Researcher: The target is a PAS domain S-box-containing protein from Palleronia.

Target sequence: MTDTSTAGHGDHALPASVIEILSRSEVPIVFADAGLDDAPLIYANDAFCRLSGYDRDEVVGRNCRFLQPPQGAGPVRERIRAFMANDAKTQDRFLISNVRKSGERFLNLLYMSKLRRPGKPTLFLGSQFDITKFTARGADAFDDALASDIQQINALTSQSGWPMLSSTATLASSFETIIQAKLND

Starting binder: SEAAIRERLRELVERAIEEHGLDPSPETRRKLREYLRIAYEFGEDPDDIGADPDLIALIARIVAES

In silico complex, binder last:
């Protein structure tokens, strides 16, 4: 595929083709740049803005920790820091208590991946899923919000476990693969 | 072992019920177990889960409201 993202690439951090895919997604997604001080967010899609309650211009330039409670995130914060510092590990996943701009607490199922860009620093990809109402809504209600393709993947992959976890892992892995391919162009 | 992890998570469930005044029904226990299992599956040692009062309190509130 000829990637037309080069038409506006200048000093831009992300290809237009990546931004186009992410802007249409209902999965909350962010990117952070490992080469900038304190790994600030450089992109957040509309789904993330709806999840967090913040506008994009309020979050770009800040480290994702702004979603954590004022007292910090306990032991999981140390695991995230360790993941970011470990060059050998390219993906990890976390369950985090986060706070929206409104002050409402939510459970964030976070998948993190490290993406490579030719000649550029590592890019952190964060895919997020709000599971605050998981048991109240059930796995089927959650899957209905994410489309029929997730149901088919669940039928093929989640034989005895929790379909929601299989669906979120599949979506996060799919975005990682697709975005990495676009970044290599 | 899986049996040891299951027992430690069961202890966390009972502690959460007691500390947060939850209904000690089988359904409350099942819901708590589900969320705590997710935390474990996402890499948290059961001792670390138990040492995160913000996480436990949020889970307890979610279960109580469901």
């Amino acid at each position: 595929m000829t990637d037309t993202s080069t038409a506006g690439h200048g000093d831009h951090a992300l290809p237009a083709s990546v931004i186009e895919i992410l802007s249409r997604s209902e999965v909350p997604i962010v990117f952070a740049d490992a080469g900038l001080d304190d790994a600030p967010l450089i992109y957040a899609n509309d789904a993330f803005c709806r999840l967090s309650g913040y506008d994009r211009d309020e979050v770009v330039g800040r480290n994702c920790r702004f979603l954590q409670p004022p007292q910090g995130a306990g032991p999981v914060r140390e695991r995230i820091r360790a993941f970011m510092a470990n060059d050998a590990k390219t993906q990890d996943r976390f369950l985090i208590s986060n706070v929206r701009k409104s002050g409402e607490r939510f459970l964030n199922l976070l998948y993190m991946s490290k993406l490579r860009r030719p000649g550029k620093p590592t890019l952190f990809l964060g895919s997020q899923f709000d599971i605050t109402k998981f048991t109240a809504r059930g796995a089927d209600a959650f899957d209905d919000a994410l489309a029929s393709d997730i149901q088919q993947i669940n039928a093929l992959t989640s034989q005895s476990g929790w379909p929601m976890l299989s669906s979120t892992a599949t979506l996060a892995s799919s975005f990682e693969t697709i975005i990495q391919a676009k970044l290599n162009d | 072992s899986e049996a040891a992890i299951r027992e430690r998570l069961r202890e966390l469930v009972e502690r959460a019920i007691e500390e947060h005044g939850l209904d000690p029904s089988p359904e409350t226990r099942r819901k708590l177990r589900e969320y705590l299992r997710i935390a474990y599956e996402f890499g948290e040692d059961p001792d670390d889960i138990g040492a995160d009062p913000d996480l436990i309190a949020l889970i307890a509130r979610i279960v109580a409201e469901s």

Modeller: Every structure and binding outcome here is a computer prediction, not a measurement.

Researcher: What happens with L to A at position 58 and I to Y at 59, in the binder's fourth helix?

Modeller: The variant comes out far behind in the prediction, with no reliable placement on the target. L58 originally rests against target S97, R105, F106 and L107, and I59 against L107. Shrinking one side chain while enlarging its neighbour may spoil that fit.

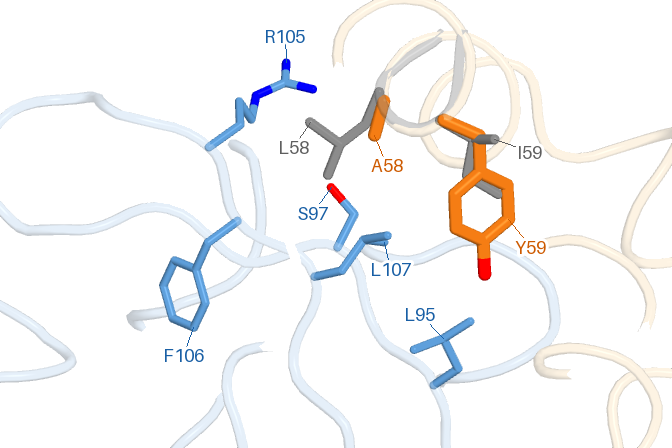
L to A at 58 and I to Y at 59, overlaid on the earlier pose, with old side chains gray, new ones orange and target R105, F106 and L107 blue. Each close-up shows one of several predicted models, with close polar atoms joined by dashes; the discussion ignores those that don't recur across predictions.

Researcher: And D to E at position 54, in the same helix?

Modeller: The prediction is essentially unchanged. The longer glutamate reaches target P69 and forms a salt bridge with R105, both of which aspartate only grazes, but the starting design remains the baseline.

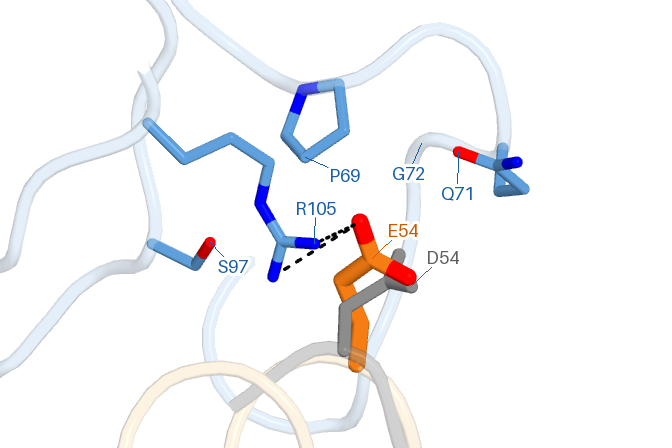
D to E at 54, with target P69, Q71 and R105.

Researcher: What about E to Y at position 44, D to Y at 52, I to Y at 59 and R to E at 61?

Modeller: That is computed to be strongly unfavorable, and no dependable pose emerges. In the baseline, loop residue E44 pairs with target R79, and D52 lies against target P75. Bulky tyrosines may fit poorly, though no substitution can be singled out.

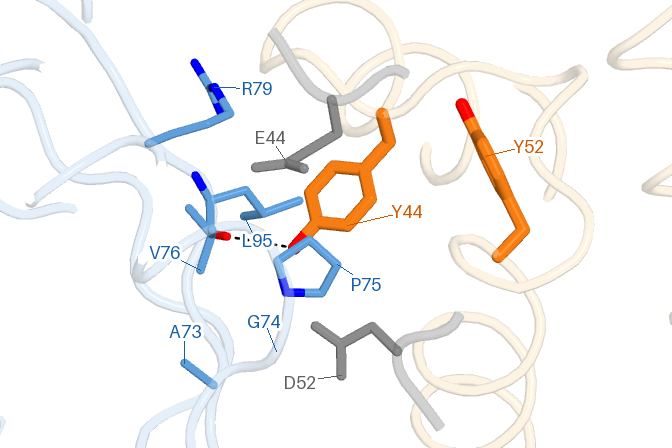
E to Y at 44 and D to Y at 52, with target P75, V76 and R79.

Researcher: How does A to S at position 57 fare?

Modeller: It comes out ahead in the prediction and becomes the baseline. Alanine has no steady contact from this fourth-helix position, whereas serine hydrogen-bonds to target R105, a plausible source of the gain. Binder D54 and L55 also settle against target P69 and L95, respectively.

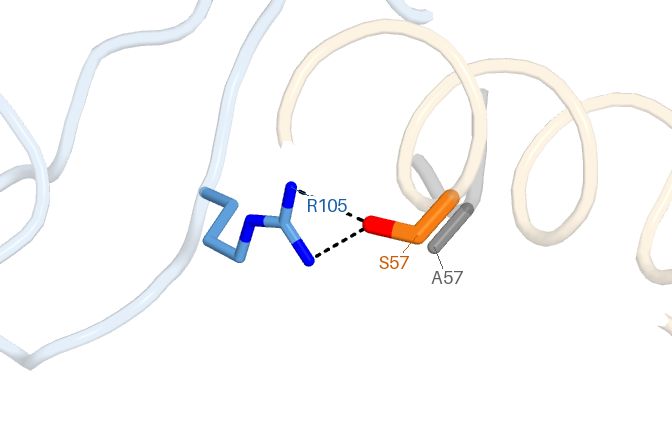
A to S at 57, with target R105.

Researcher: Suppose we combine E to S at position 34, F to R at 42, S to A at 57 and L to E at 58?

Modeller: By the model, it is far less likely to bind, and its placement is uncertain. It removes the serine hydroxyl and puts charges where F42 and L58 meet largely hydrophobic target surfaces. Burying those charges is probably costly.

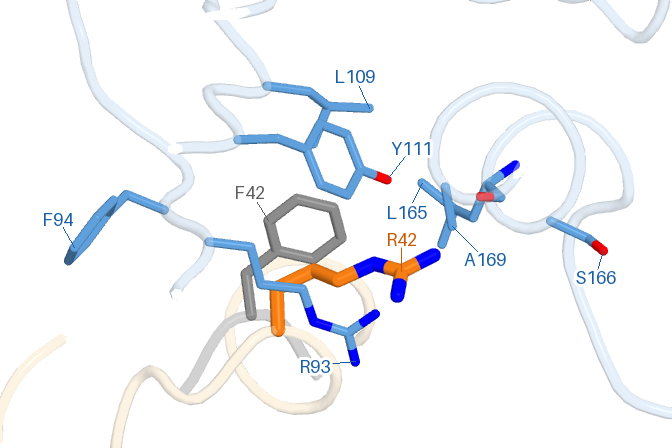
F to R at 42, overlaid on the earlier pose, with target F94, L109 and Y111.

Researcher: What does G to Q at position 43, in a loop, do?

Modeller: It falls behind in the prediction. Glutamine only brushes the target, while neighbouring E44 loses its contact with target V76 and its salt bridge to R79. The loop may need glycine's flexibility.

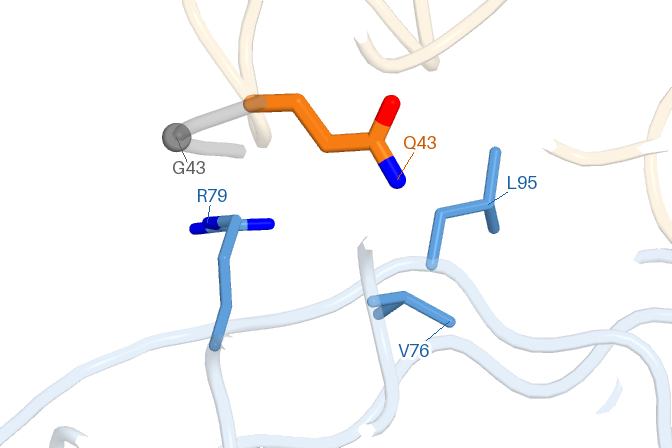
G to Q at 43, with target V76, R79 and L95.

Researcher: And D to E at position 54 together with R to Q at 61?

Modeller: The pair is computed to be favorable and joins the baseline. Binder R61 puts a positive charge near target R105, whereas Q61 hydrogen-bonds to it. E54 forms a salt bridge with R105 and hydrogen bonds to target Q71 and S97. Since E54 alone makes little difference in the starting design, relieving the repulsion, or the combination, may be what matters.

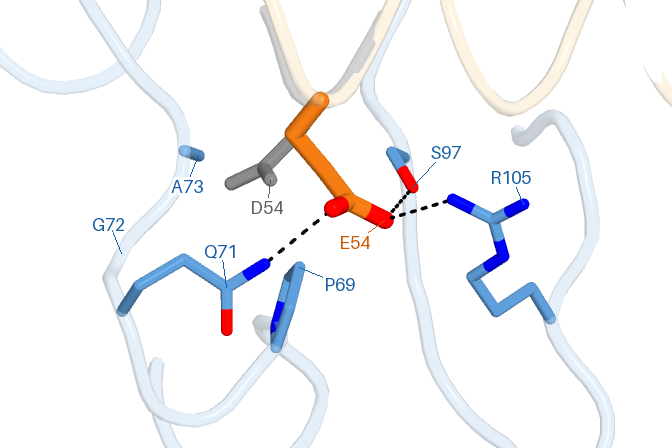
D to E at 54, with target Q71, S97 and R105.

Researcher: What about R to E at position 10, E to R at 34, I to L at 38 and E to Q at 44?

Modeller: This variant is more likely to bind, by the model, and all four substitutions carry forward. In the second helix, R34 rests on target A136, and L38 keeps target L95, W162 and L165 while losing I131 and F134. Binder Y35 gains contact with W162. Q44 keeps target V76 without the R79 salt bridge, and position 10 has no steady contact. These mixed changes don't clearly explain the gain.

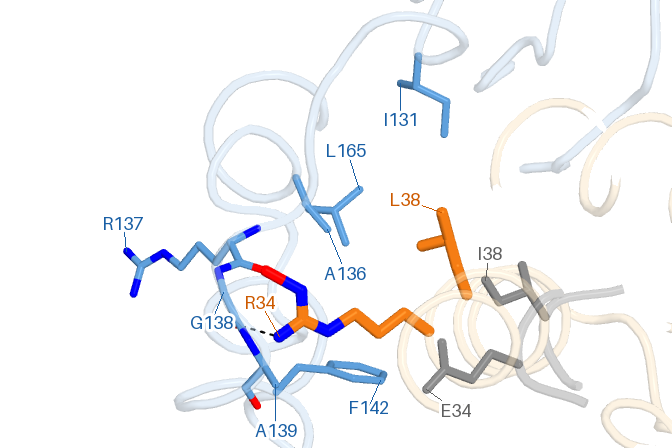
I to L at 38 and E to R at 34, with target I131, A136 and L165.

Researcher: Next, V to A at position 13 and R to N at 37?

Modeller: The prediction stays about level, so the baseline stands. These positions, in the first and second helices, have no steady target contact before or after.

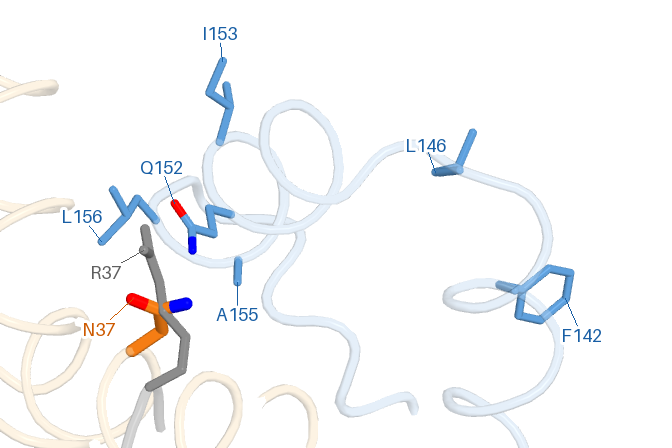
R to N at 37, with target F142, L146 and I153.

Researcher: And L to I at position 9?

Modeller: The model sees no real difference, and it isn't kept. This first-helix position stays off the interface, although binder F42 picks up target L95.

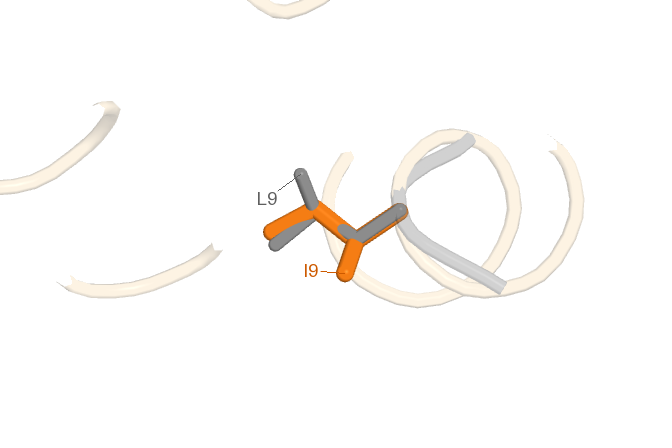
L to I at 9, with no target residue close enough to draw.

Researcher: How about F to E at position 42, in the second helix?

Modeller: It comes out far behind in the prediction, without a trustworthy pose. F42 nestles among target R93, F94, L109, Y111 and L165. This lone substitution suggests that a carboxylate cannot replace the ring in such nonpolar surroundings.

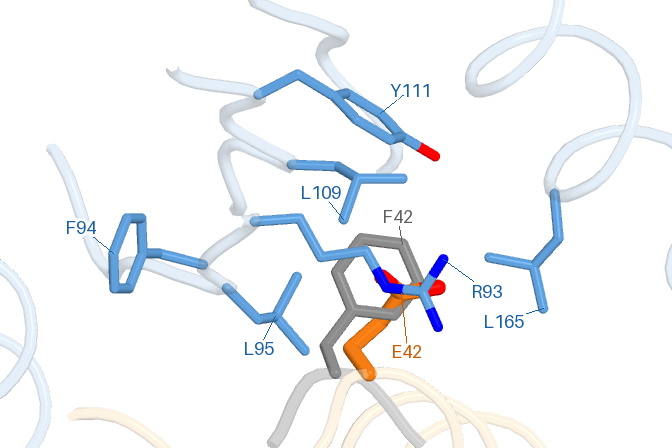
F to E at 42, with target F94, L109, Y111 and L165.

Researcher: What of R to L at position 34, A to M at 51, S to Q at 57 and Q to D at 61?

Modeller: Together they are computed to be very unfavorable. L34 finds target A139 and W162, but positions 57 and 61 both lose their hydrogen bonds to target R105. M51 only skims target P75, though its bulk might also contribute.

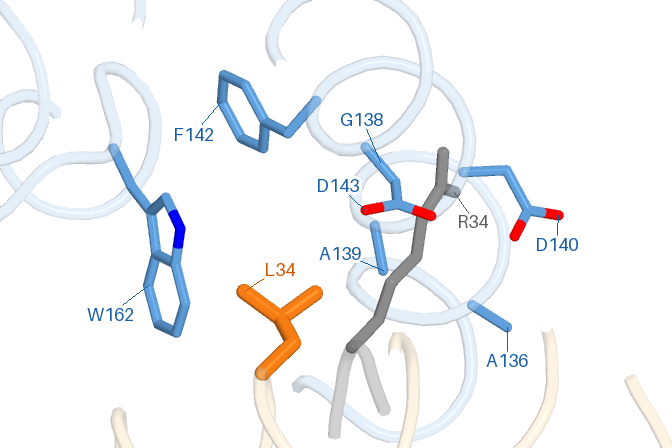
R to L at 34, with target A136, A139 and W162.

Researcher: And A to L at position 51 alone, in the third helix?

Modeller: Binding is much less likely, by the model. Leucine presses against target P75, which alanine hardly reaches, while binder Q44 loses target V76. The larger side chain may wedge the surfaces apart.

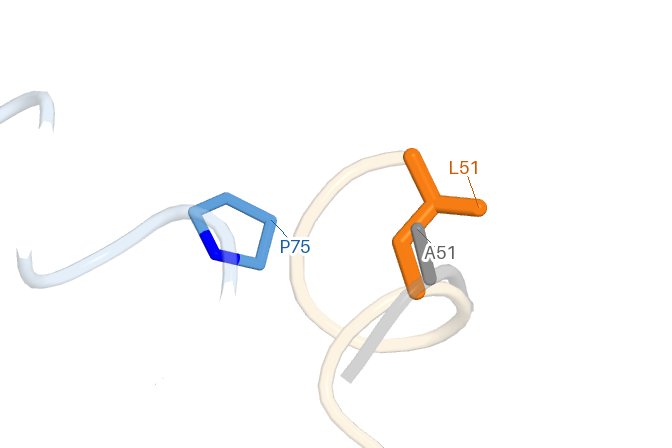
A to L at 51, with target P75.

Researcher: What about A to G at position 51 with L to M at 58?

Modeller: That trails the baseline in the prediction. M58 retains target R105, F106 and L107 but loses S97, and G51 still only grazes target P75. Glycine may loosen the helix, or methionine may fit less snugly.

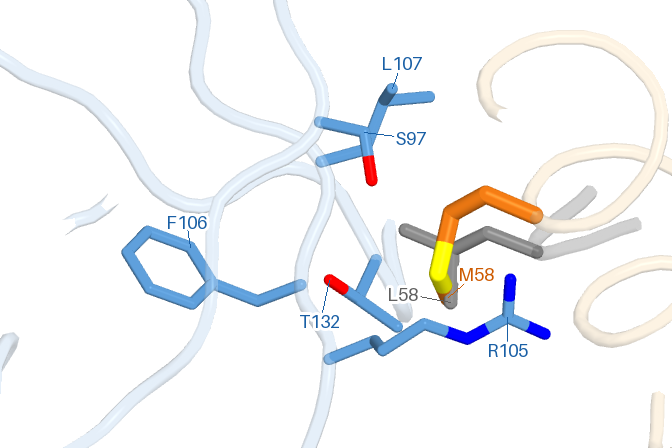
L to M at 58, with target S97, R105, F106 and L107.

Researcher: How does R to E at position 6 compare?

Modeller: It is computed to be roughly neutral and isn't adopted. Neither side chain steadily contacts the target from the first helix. Elsewhere, binder R34 gains a salt bridge to target D143, without evident benefit.

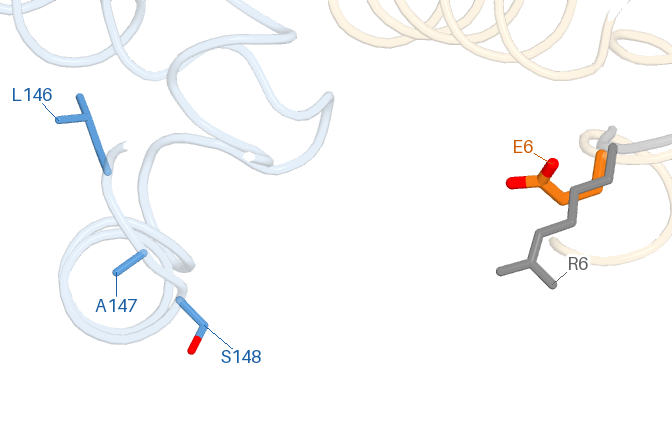
R to E at 6, with target L146, A147 and S148.

Researcher: And L to F at position 55, in the fourth helix?

Modeller: It roughly ties in the prediction, so leucine stays. The ring fits against target L95 and L107, where leucine contributes little, but added contact need not improve a design.

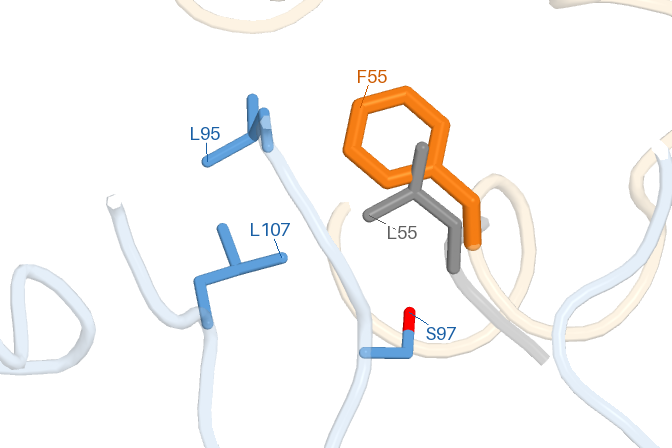
L to F at 55, with target L95, S97 and L107.

Researcher: What about L to I at position 9 with G to A at 50?

Modeller: The prediction hardly moves, and the baseline holds. Neither helical position steadily contacts the target, although binder R34 gains target W162 and binder F42 gains target L95.

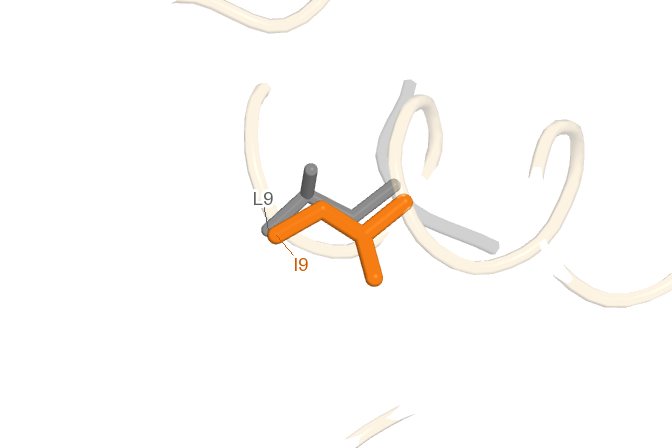
L to I at 9, with no target residue in drawing range.

Researcher: Which design is best overall?

Modeller: The one carrying E10, R34, L38, Q44, E54, S57 and Q61. It comes out far ahead of the start in the prediction, with a confidently modelled interface.

Final binder: SEAAIRERLEELVERAIEEHGLDPSPETRRKLRRYLRLAYEFGQDPDDIGADPELISLIAQIVAES

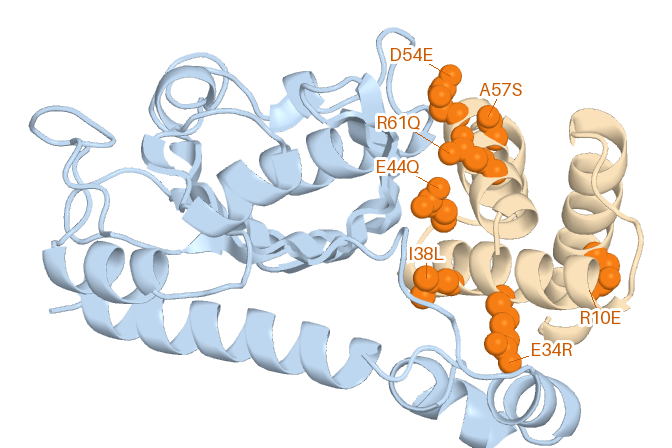
The final complex, with the target pale blue, the binder pale orange and side chains that differ from the start as orange spheres.

Researcher: So what does this target want from a binder?

Modeller: The predictions favor hydrophobic anchors, with F42 against target F94, L109 and Y111, and L38 against target L95, W162 and L165. Binder Y35, L58 and I62 cover target L107. Of these anchors, only F42 is tested alone. Around target R105, the predictions favor an acidic partner at binder position 54 and neutral hydrogen-bonding side chains, serine at 57 and glutamine at 61.

They also favor keeping glycine at 43 and alanine at 51. They disfavor charge at 42 and bulk at 51. Less certainly, since the evidence comes from combined substitutions, they argue against replacing L58, putting tyrosine at 59 or leaving a positive charge beside target R105.